How does a protein get a grip on a helical surface where acidic and basic side chains lie right beside greasy ones? It has to cover the nonpolar patches without stranding a charge away from both water and a partner. That is the problem posed by our target, an XRE-family helix-turn-helix transcriptional regulator from Actinomycetota.

Here is the target: MVLLRRYIGGVLREYRAERNLTLHEVAKPARVSKGYLSEVERGKKEASSEVLAAVAAALDVPLSQIILDVGFKMAATEGIIPDSVPADLVDRYGSELVEL

And here is the nanobody we start from: QVQLVESGGGLVQPGGSLRLSCAASGFTFEYYDMYWVRQAPGKGPEWLSHMDNLFGITKYTDSVKGRFTISRDNAKNTLYLQMNSLKPDDTAVYYCVAVKIVPRRETYWGQGTQVTVSS

Here is the predicted structure of the unmutated complex.
Amino acid sequence: MVLLRRYIGGVLREYRAERNLTLHEVAKPARVSKGYLSEVERGKKEASSEVLAAVAAALDVPLSQIILDVGFKMAATEGIIPDSVPADLVDRYGSELVEL
Amino acid sequence: QVQLVESGGGLVQPGGSLRLSCAASGFTFEYYDMYWVRQAPGKGPEWLSHMDNLFGITKYTDSVKGRFTISRDNAKNTLYLQMNSLKPDDTAVYYCVAVKIVPRRETYWGQGTQVTVSS
């Protein structure tokens, strides 16, 4: 089983890549060292709720969106893919995680 | 600009093997979860296999588990499906599908490659 911190780290890294930001550009406003952020992204360190919120803010992403993305990634690796892949993937997992 | 091109399909006898390839271009391949999906004549699409982009975890539908193996080579931007012990029921068009979640969900389909399993 892949630990939650590894999924969190992966999603954070993907947002940083998407924003085209360096470790420094995220770590500085989040008030953590570059080395620490690197270890969080690689799933080597547990980020506290406070650190996670600060990193999300530095990435200009709502923390809730990070949690939803993490949940979707975990569900995809834990669950069976639906009958109709493109639409069903997005609708089913998104619904189940955010839902109602 | 985004392309997924499947190849390696063809006619094979029951019990035979095929290896499908899916060559990707126009996007950063390593950020996408990859899927194999097939559609047999007169049927809806059937999910076969999934490989996540972060950890390389693989999942298979029960009908192909033990016979099919998904793999990817990020250096070559290529997804593979090794199909062994093929049965007539495996006859279908096979698609690769790329899905990215971050920062928004994006899904791309290949054009498909025909696999026919017949005596």

Residues are numbered sequentially along each chain, with no antibody scheme. Every structure and binding effect you will hear about is computed, and none is measured.

At the outset, the binder's CDR1 pairs Asp33 with the target's Lys73. CDR2 spreads from the target's Val2 to Glu14 and across to Thr77, while CDR3 meets Tyr15, Glu18, Asp69 and Phe72. A script chooses the changes, always to binder residues, and we compare each variant with the best so far, our working design.

We begin with Tyr35 to Ile and Arg105 to Tyr, and predicted binding drops. Tyr35 rests against the target's Val85, while Arg105 only grazes Phe72. The variant has no reliable pose, so we cannot tell whether the lost ring or the lost charge matters more. We keep the starting design.

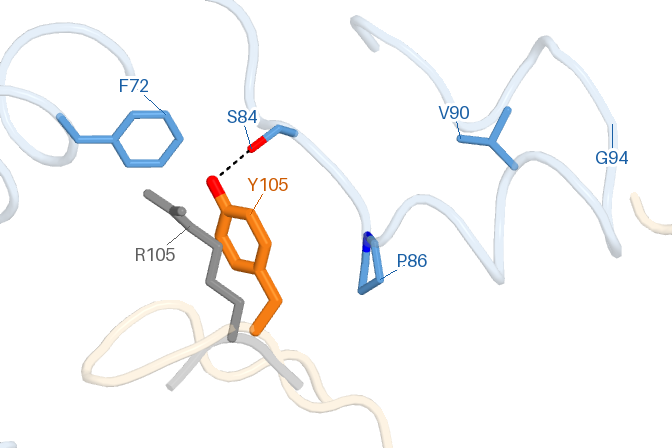
Arg105 to Tyr near the target's Phe72, Pro86 and Val90, with the old side chain gray, the new one orange and target residues blue. Dashes in these pictures mark polar contacts in a single prediction; the description keeps to bonds found in a majority of the models.

For Asn53 to Arg with Leu54 to Tyr, we'd expect weaker binding than the working design's. Asn53 hydrogen-bonds to the target's Glu14 and Lys73, and Leu54 lies against Gly10 and Lys73. A long, positive arginine beside that lysine could be awkward, but with two changes and no trustworthy pose, that is a guess.

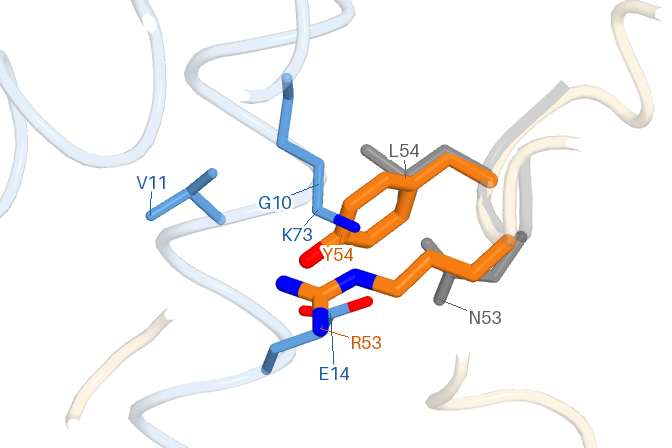
Asn53 to Arg and Leu54 to Tyr, laid onto the earlier pose beside the target's Gly10, Val11, Glu14 and Lys73.

The sequence carrying Tyr31 to Glu is predicted to bind about as tightly as before. The tyrosine only brushes the target's Arg13, Glu14 and Ala17, and although the pose shifts, the glutamate only brushes Glu14. Neither seems to contribute much, and Tyr31 stays.

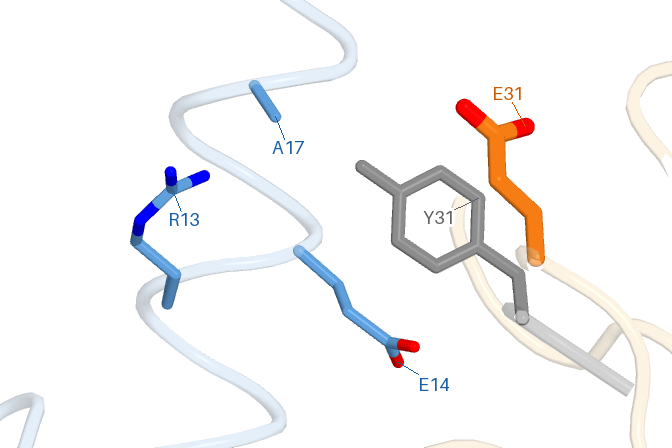
Tyr31 to Glu beside the target's Arg13, Glu14 and Ala17.

Try Leu54 to Phe with Ile57 to Leu, and modelled binding rises. The pose shifts, and Phe54 keeps leucine's contacts with the target's Gly10 and Lys73 while adding Val11 and Glu14. Position 57 moves from Thr77 to Val2. Glycine leaves an open spot on a helix that a flat ring could cover well, though we cannot divide the credit here. Both changes enter the working design.

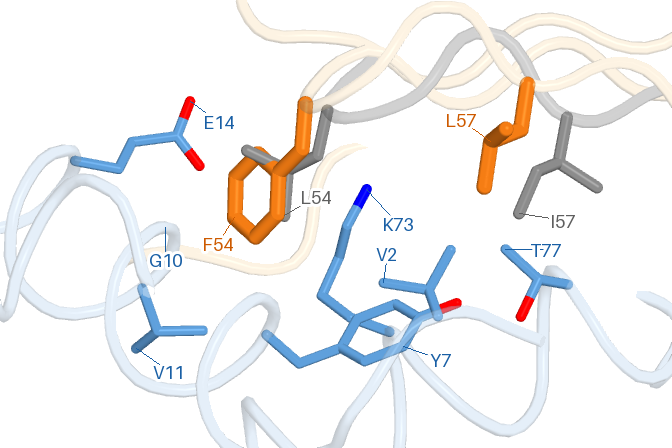
Leu54 to Phe and Ile57 to Leu among the target's Val2, Gly10, Val11, Glu14, Lys73 and Thr77.

With Asp33 to Ala, we'd expect far weaker binding. Alanine cannot replace the aspartate's salt bridge to the target's Lys73, and no dependable pose emerges. Since this is a single change, it suggests that pairing that lysine is central to the interface. Asp33 stays.

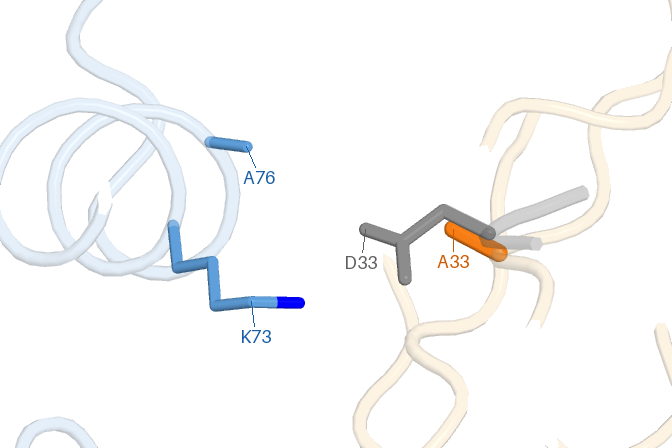
Asp33 to Ala by the target's Lys73 and Ala76.

The sequence with Lys59 to Ser binds with much the same predicted tightness. Lysine leans on the target's Gly79, whereas serine just skims Ala76 and Thr77. Nearby, the binder's Trp47 picks up Gly79, Asp52 trades Thr77 for a hydrogen bond to Tyr7, and Phe55 and Leu57 let go of Val2. Gains and losses appear to cancel, and we retain lysine.

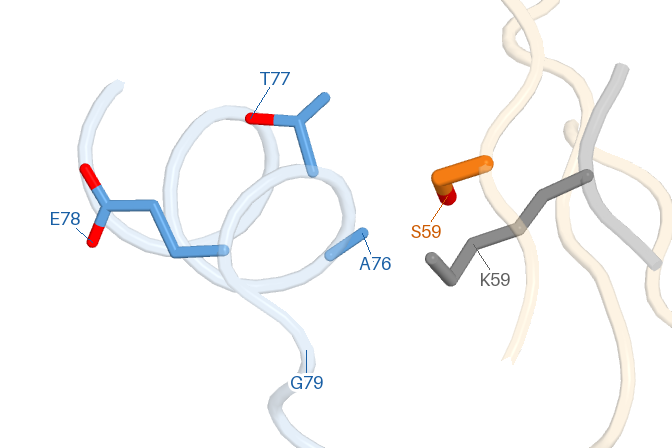
Lys59 to Ser alongside the target's Ala76, Thr77 and Gly79.

Now Tyr31 to Ser, and computed binding holds steady. A glancing contact with the target's Glu14 and Ala17 becomes a glancing contact with Glu14 alone. Again the ring looks dispensable, but removing it gains nothing, so the working design stands.

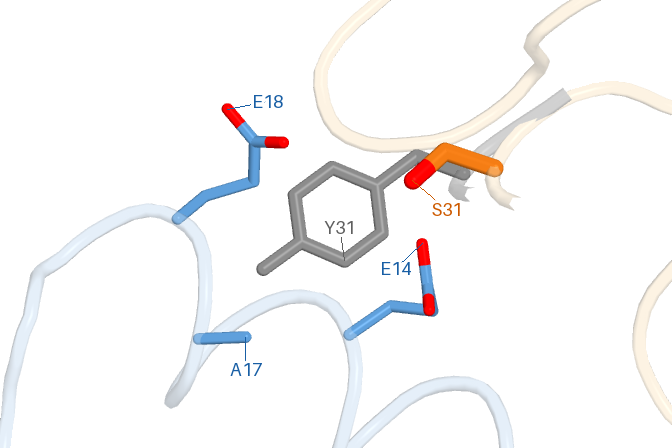
Tyr31 to Ser near the target's Glu14, Ala17 and Glu18.

For Phe54 to Tyr, we'd expect binding on par with the working design's. The ring still covers the target's Gly10, Val11 and Lys73, and the residue now hydrogen-bonds to Glu14 and the backbone of Gly10 and Val11. The binder's Lys100 gains a salt bridge to Glu14, but Asn53 loses its bond there and Pro103 leaves Tyr15. New hydrogen bonds may merely repay the cost of shedding water, and we keep Phe54. Tyrosine's fit here also casts suspicion on Arg53 in the earlier pair.

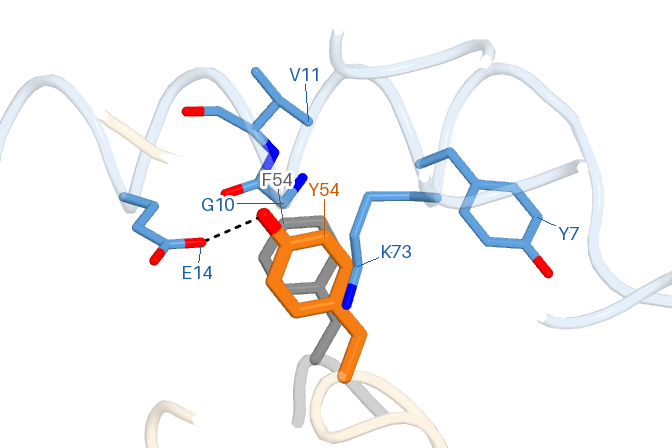
Phe54 to Tyr with the target's Gly10, Val11, Glu14 and Lys73.

The sequence containing Leu57 to Arg and Val102 to Ser is predicted to bind far more loosely. Leu57 touches the target's Val2, and Val102 nestles among Glu14, Tyr15 and Asp69. Both nonpolar side chains turn polar, which plausibly spoils their packing, but there is no convincing pose and either could be responsible. We take neither.

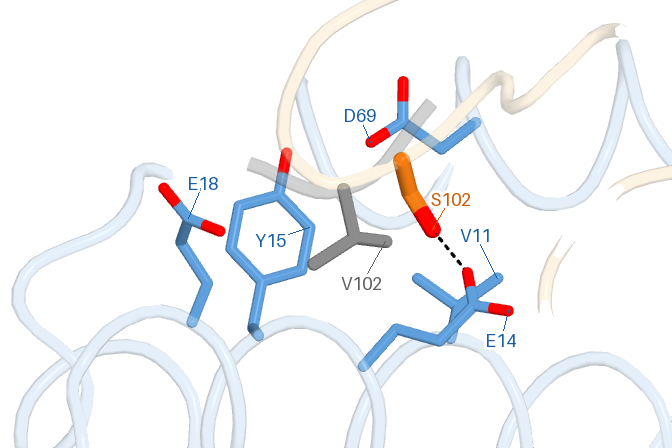
Val102 to Ser amid the target's Val11, Glu14, Tyr15 and Asp69.

Try Phe54 to Ile, and modelled binding drops. The ring spans the target's Gly10, Val11, Glu14 and Lys73, and with isoleucine the pose becomes uncertain. Phenylalanine and tyrosine do equally well here, so shape probably matters beyond greasiness: a side chain branched near its backbone may not lie flat on this helix. Phe54 remains.

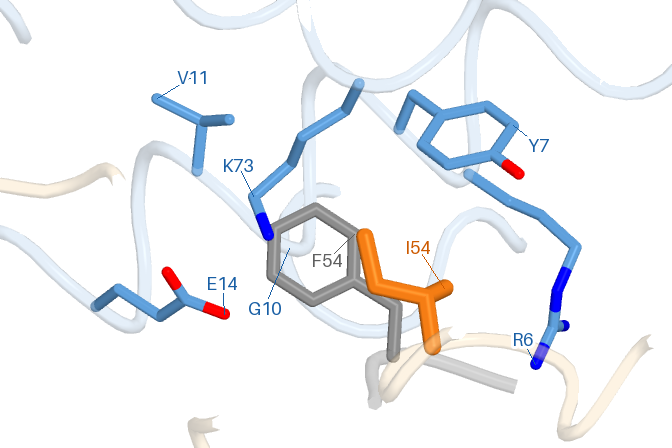
Phe54 to Ile facing the target's Gly10, Val11, Glu14 and Lys73.

For Tyr31 to Arg, we'd expect stronger binding. Where tyrosine hardly reaches the target, arginine forms salt bridges with Glu14 and Glu18 and lies against Ala17, although the binder's Asn53 and Phe54 give up Glu14. Those glutamates sit a helical turn apart, and a long, positive side chain can engage them in a way that tyrosine, glutamate and serine apparently cannot. Arg31 joins the working design.

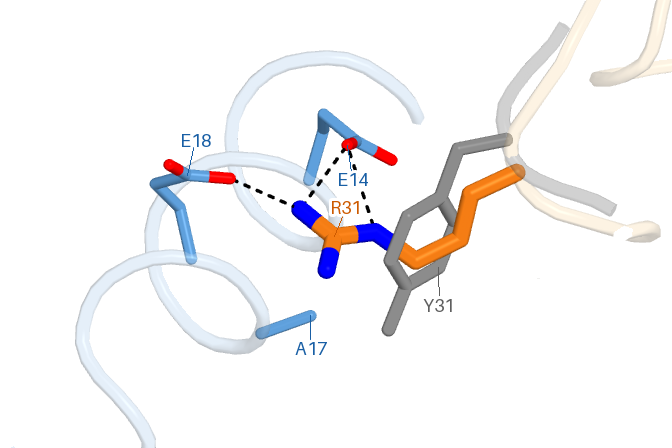
Tyr31 to Arg next to the target's Glu14, Ala17 and Glu18.

The sequence with Lys59 to Pro binds more loosely in the prediction. Contact with the target's Gly79 gives way to a faint touch on Thr77, and the pose shifts. The binder's Val99 gains Phe72, but Arg31 loses its bridge to Glu14, Asp52 leaves Thr77 and Val102 leaves Asp69. Serine is tolerated here, so proline's constraint on the backbone is the likelier cause. We keep Lys59.

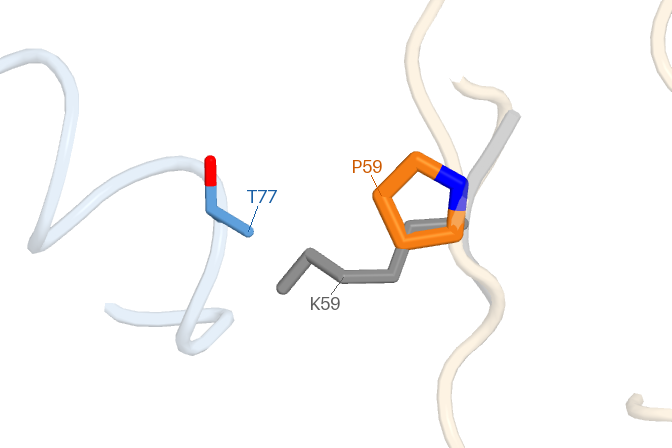
Lys59 to Pro near the target's Thr77, with the old binder laid onto the new pose.

Next is Asp52 to Val, and computed binding falls steeply. In the working design, Asp52 forms a salt bridge with the target's Lys73 and rests on Thr77. Valine has no charge to offer, and the variant finds no credible pose. The lysine seems to need this aspartate as well as Asp33, so both stay.

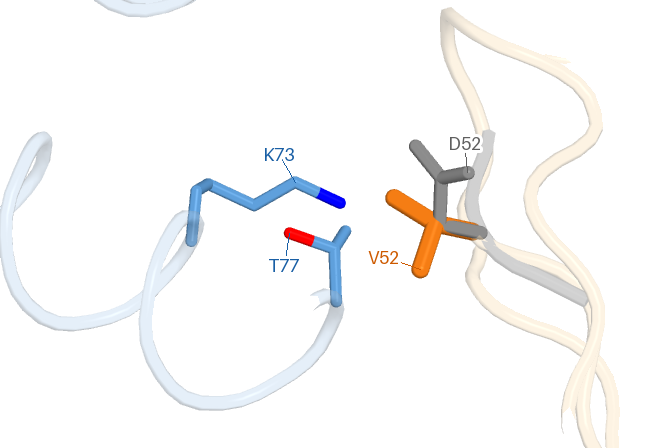
Asp52 to Val, laid onto the earlier pose by the target's Lys73 and Thr77.

With Pro103 to Val, we'd expect far stronger binding. Valine preserves the packing on the target's Tyr15 and Glu18 and adds a backbone hydrogen bond to Asp69. Proline has no amide hydrogen to donate, so freeing that backbone group is a plausible source of the gain. Meanwhile, the binder's Lys100 takes over the Glu14 salt bridge from Arg31, and Pro45 reaches the target's Val90. We carry Val103 forward.

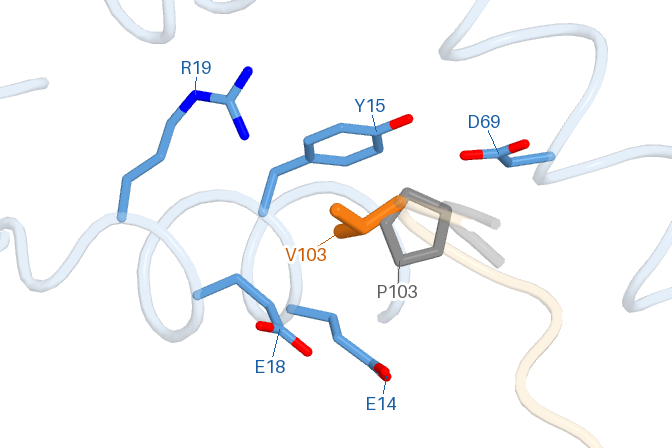
Pro103 to Val beside the target's Tyr15, Glu18 and Asp69.

The sequence containing Arg31 to Ser and Arg104 to Gly is predicted to bind more loosely. Both arginines pair with the target's Glu18, whereas serine just grazes Glu14 and glycine makes no lasting contact. The pose shifts, and the binder's Lys100 loses Glu18 too. New packing by Phe54 and Val103 on Glu14 apparently cannot compensate. We cannot separate the two changes, and both arginines stay.

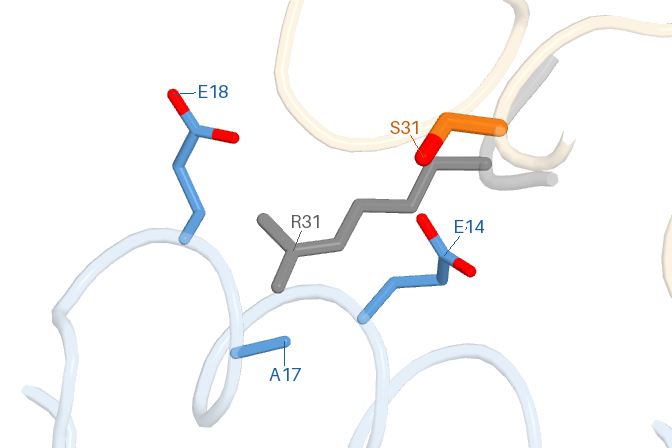
Arg31 to Ser by the target's Glu14, Ala17 and Glu18.

Try Val103 to Phe, and modelled binding holds steady. The backbone bond to the target's Asp69 survives, as does packing on Tyr15 and Glu18. The residue adds contact with Arg19 and a backbone bond to Tyr15, yet neither these nor the gains elsewhere bring a clear benefit. That fits the idea that the backbone matters more here than side-chain size. Valine stays.

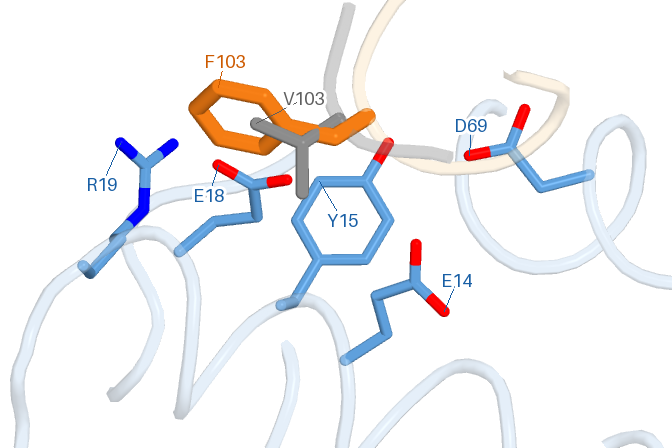
Val103 to Phe with the target's Tyr15, Glu18, Arg19 and Asp69.

For Phe55 to Leu, we'd expect weaker binding. Phenylalanine spans the target's Val2, Arg6 and Tyr7, while leucine holds only Arg6. The binder's Phe54 picks up Tyr7 and, along with Asn53, Glu14, but Arg31 loses its packing. The patch seems to need the ring's breadth, so we keep Phe55.

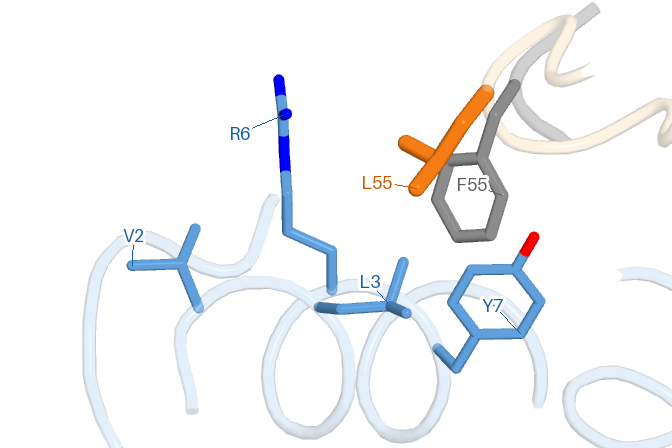
Phe55 to Leu against the target's Val2, Arg6 and Tyr7.

That leaves our best design, which carries Tyr31 to Arg, Leu54 to Phe, Ile57 to Leu and Pro103 to Val. It has a confidently modelled interface and is predicted to bind far better than the start.

Its sequence is: QVQLVESGGGLVQPGGSLRLSCAASGFTFERYDMYWVRQAPGKGPEWLSHMDNFFGLTKYTDSVKGRFTISRDNAKNTLYLQMNSLKPDDTAVYYCVAVKIVVRRETYWGQGTQVTVSS

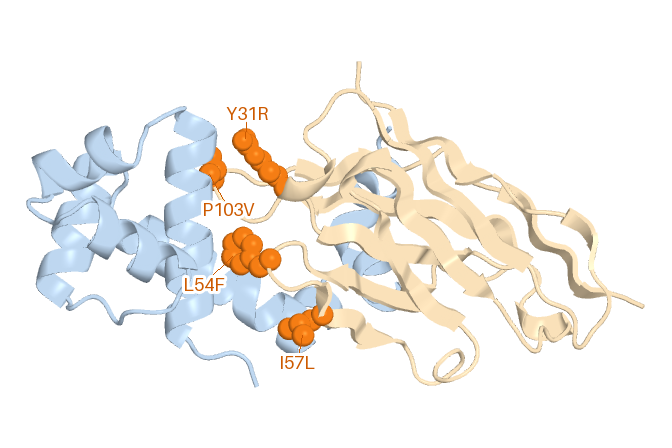
The whole final complex, with the target pale blue, the binder pale orange and side chains that differ from the start as orange spheres.

So what does this target want? The predictions favor aspartates at binder positions 33 and 52 around the target's Lys73, and positive side chains facing Glu14 and Glu18, notably arginine at 31, supported by Lys100 and Arg104. They favor flat rings on the early helix: phenylalanine or tyrosine at 54 over Gly10 and Val11, and phenylalanine at 55 over Arg6 and Tyr7. At 103, they favor a residue whose backbone can hydrogen-bond to Asp69, with valine and phenylalanine both serving. Nonpolar residues at 57 and 102 look prudent, though that evidence comes only from paired changes.

The same predictions argue against neutralizing either aspartate, swapping those rings for aliphatic side chains, or placing proline at 59 or 103. Above all, they favor pairing the target's charges and matching its shape over simply adding contacts.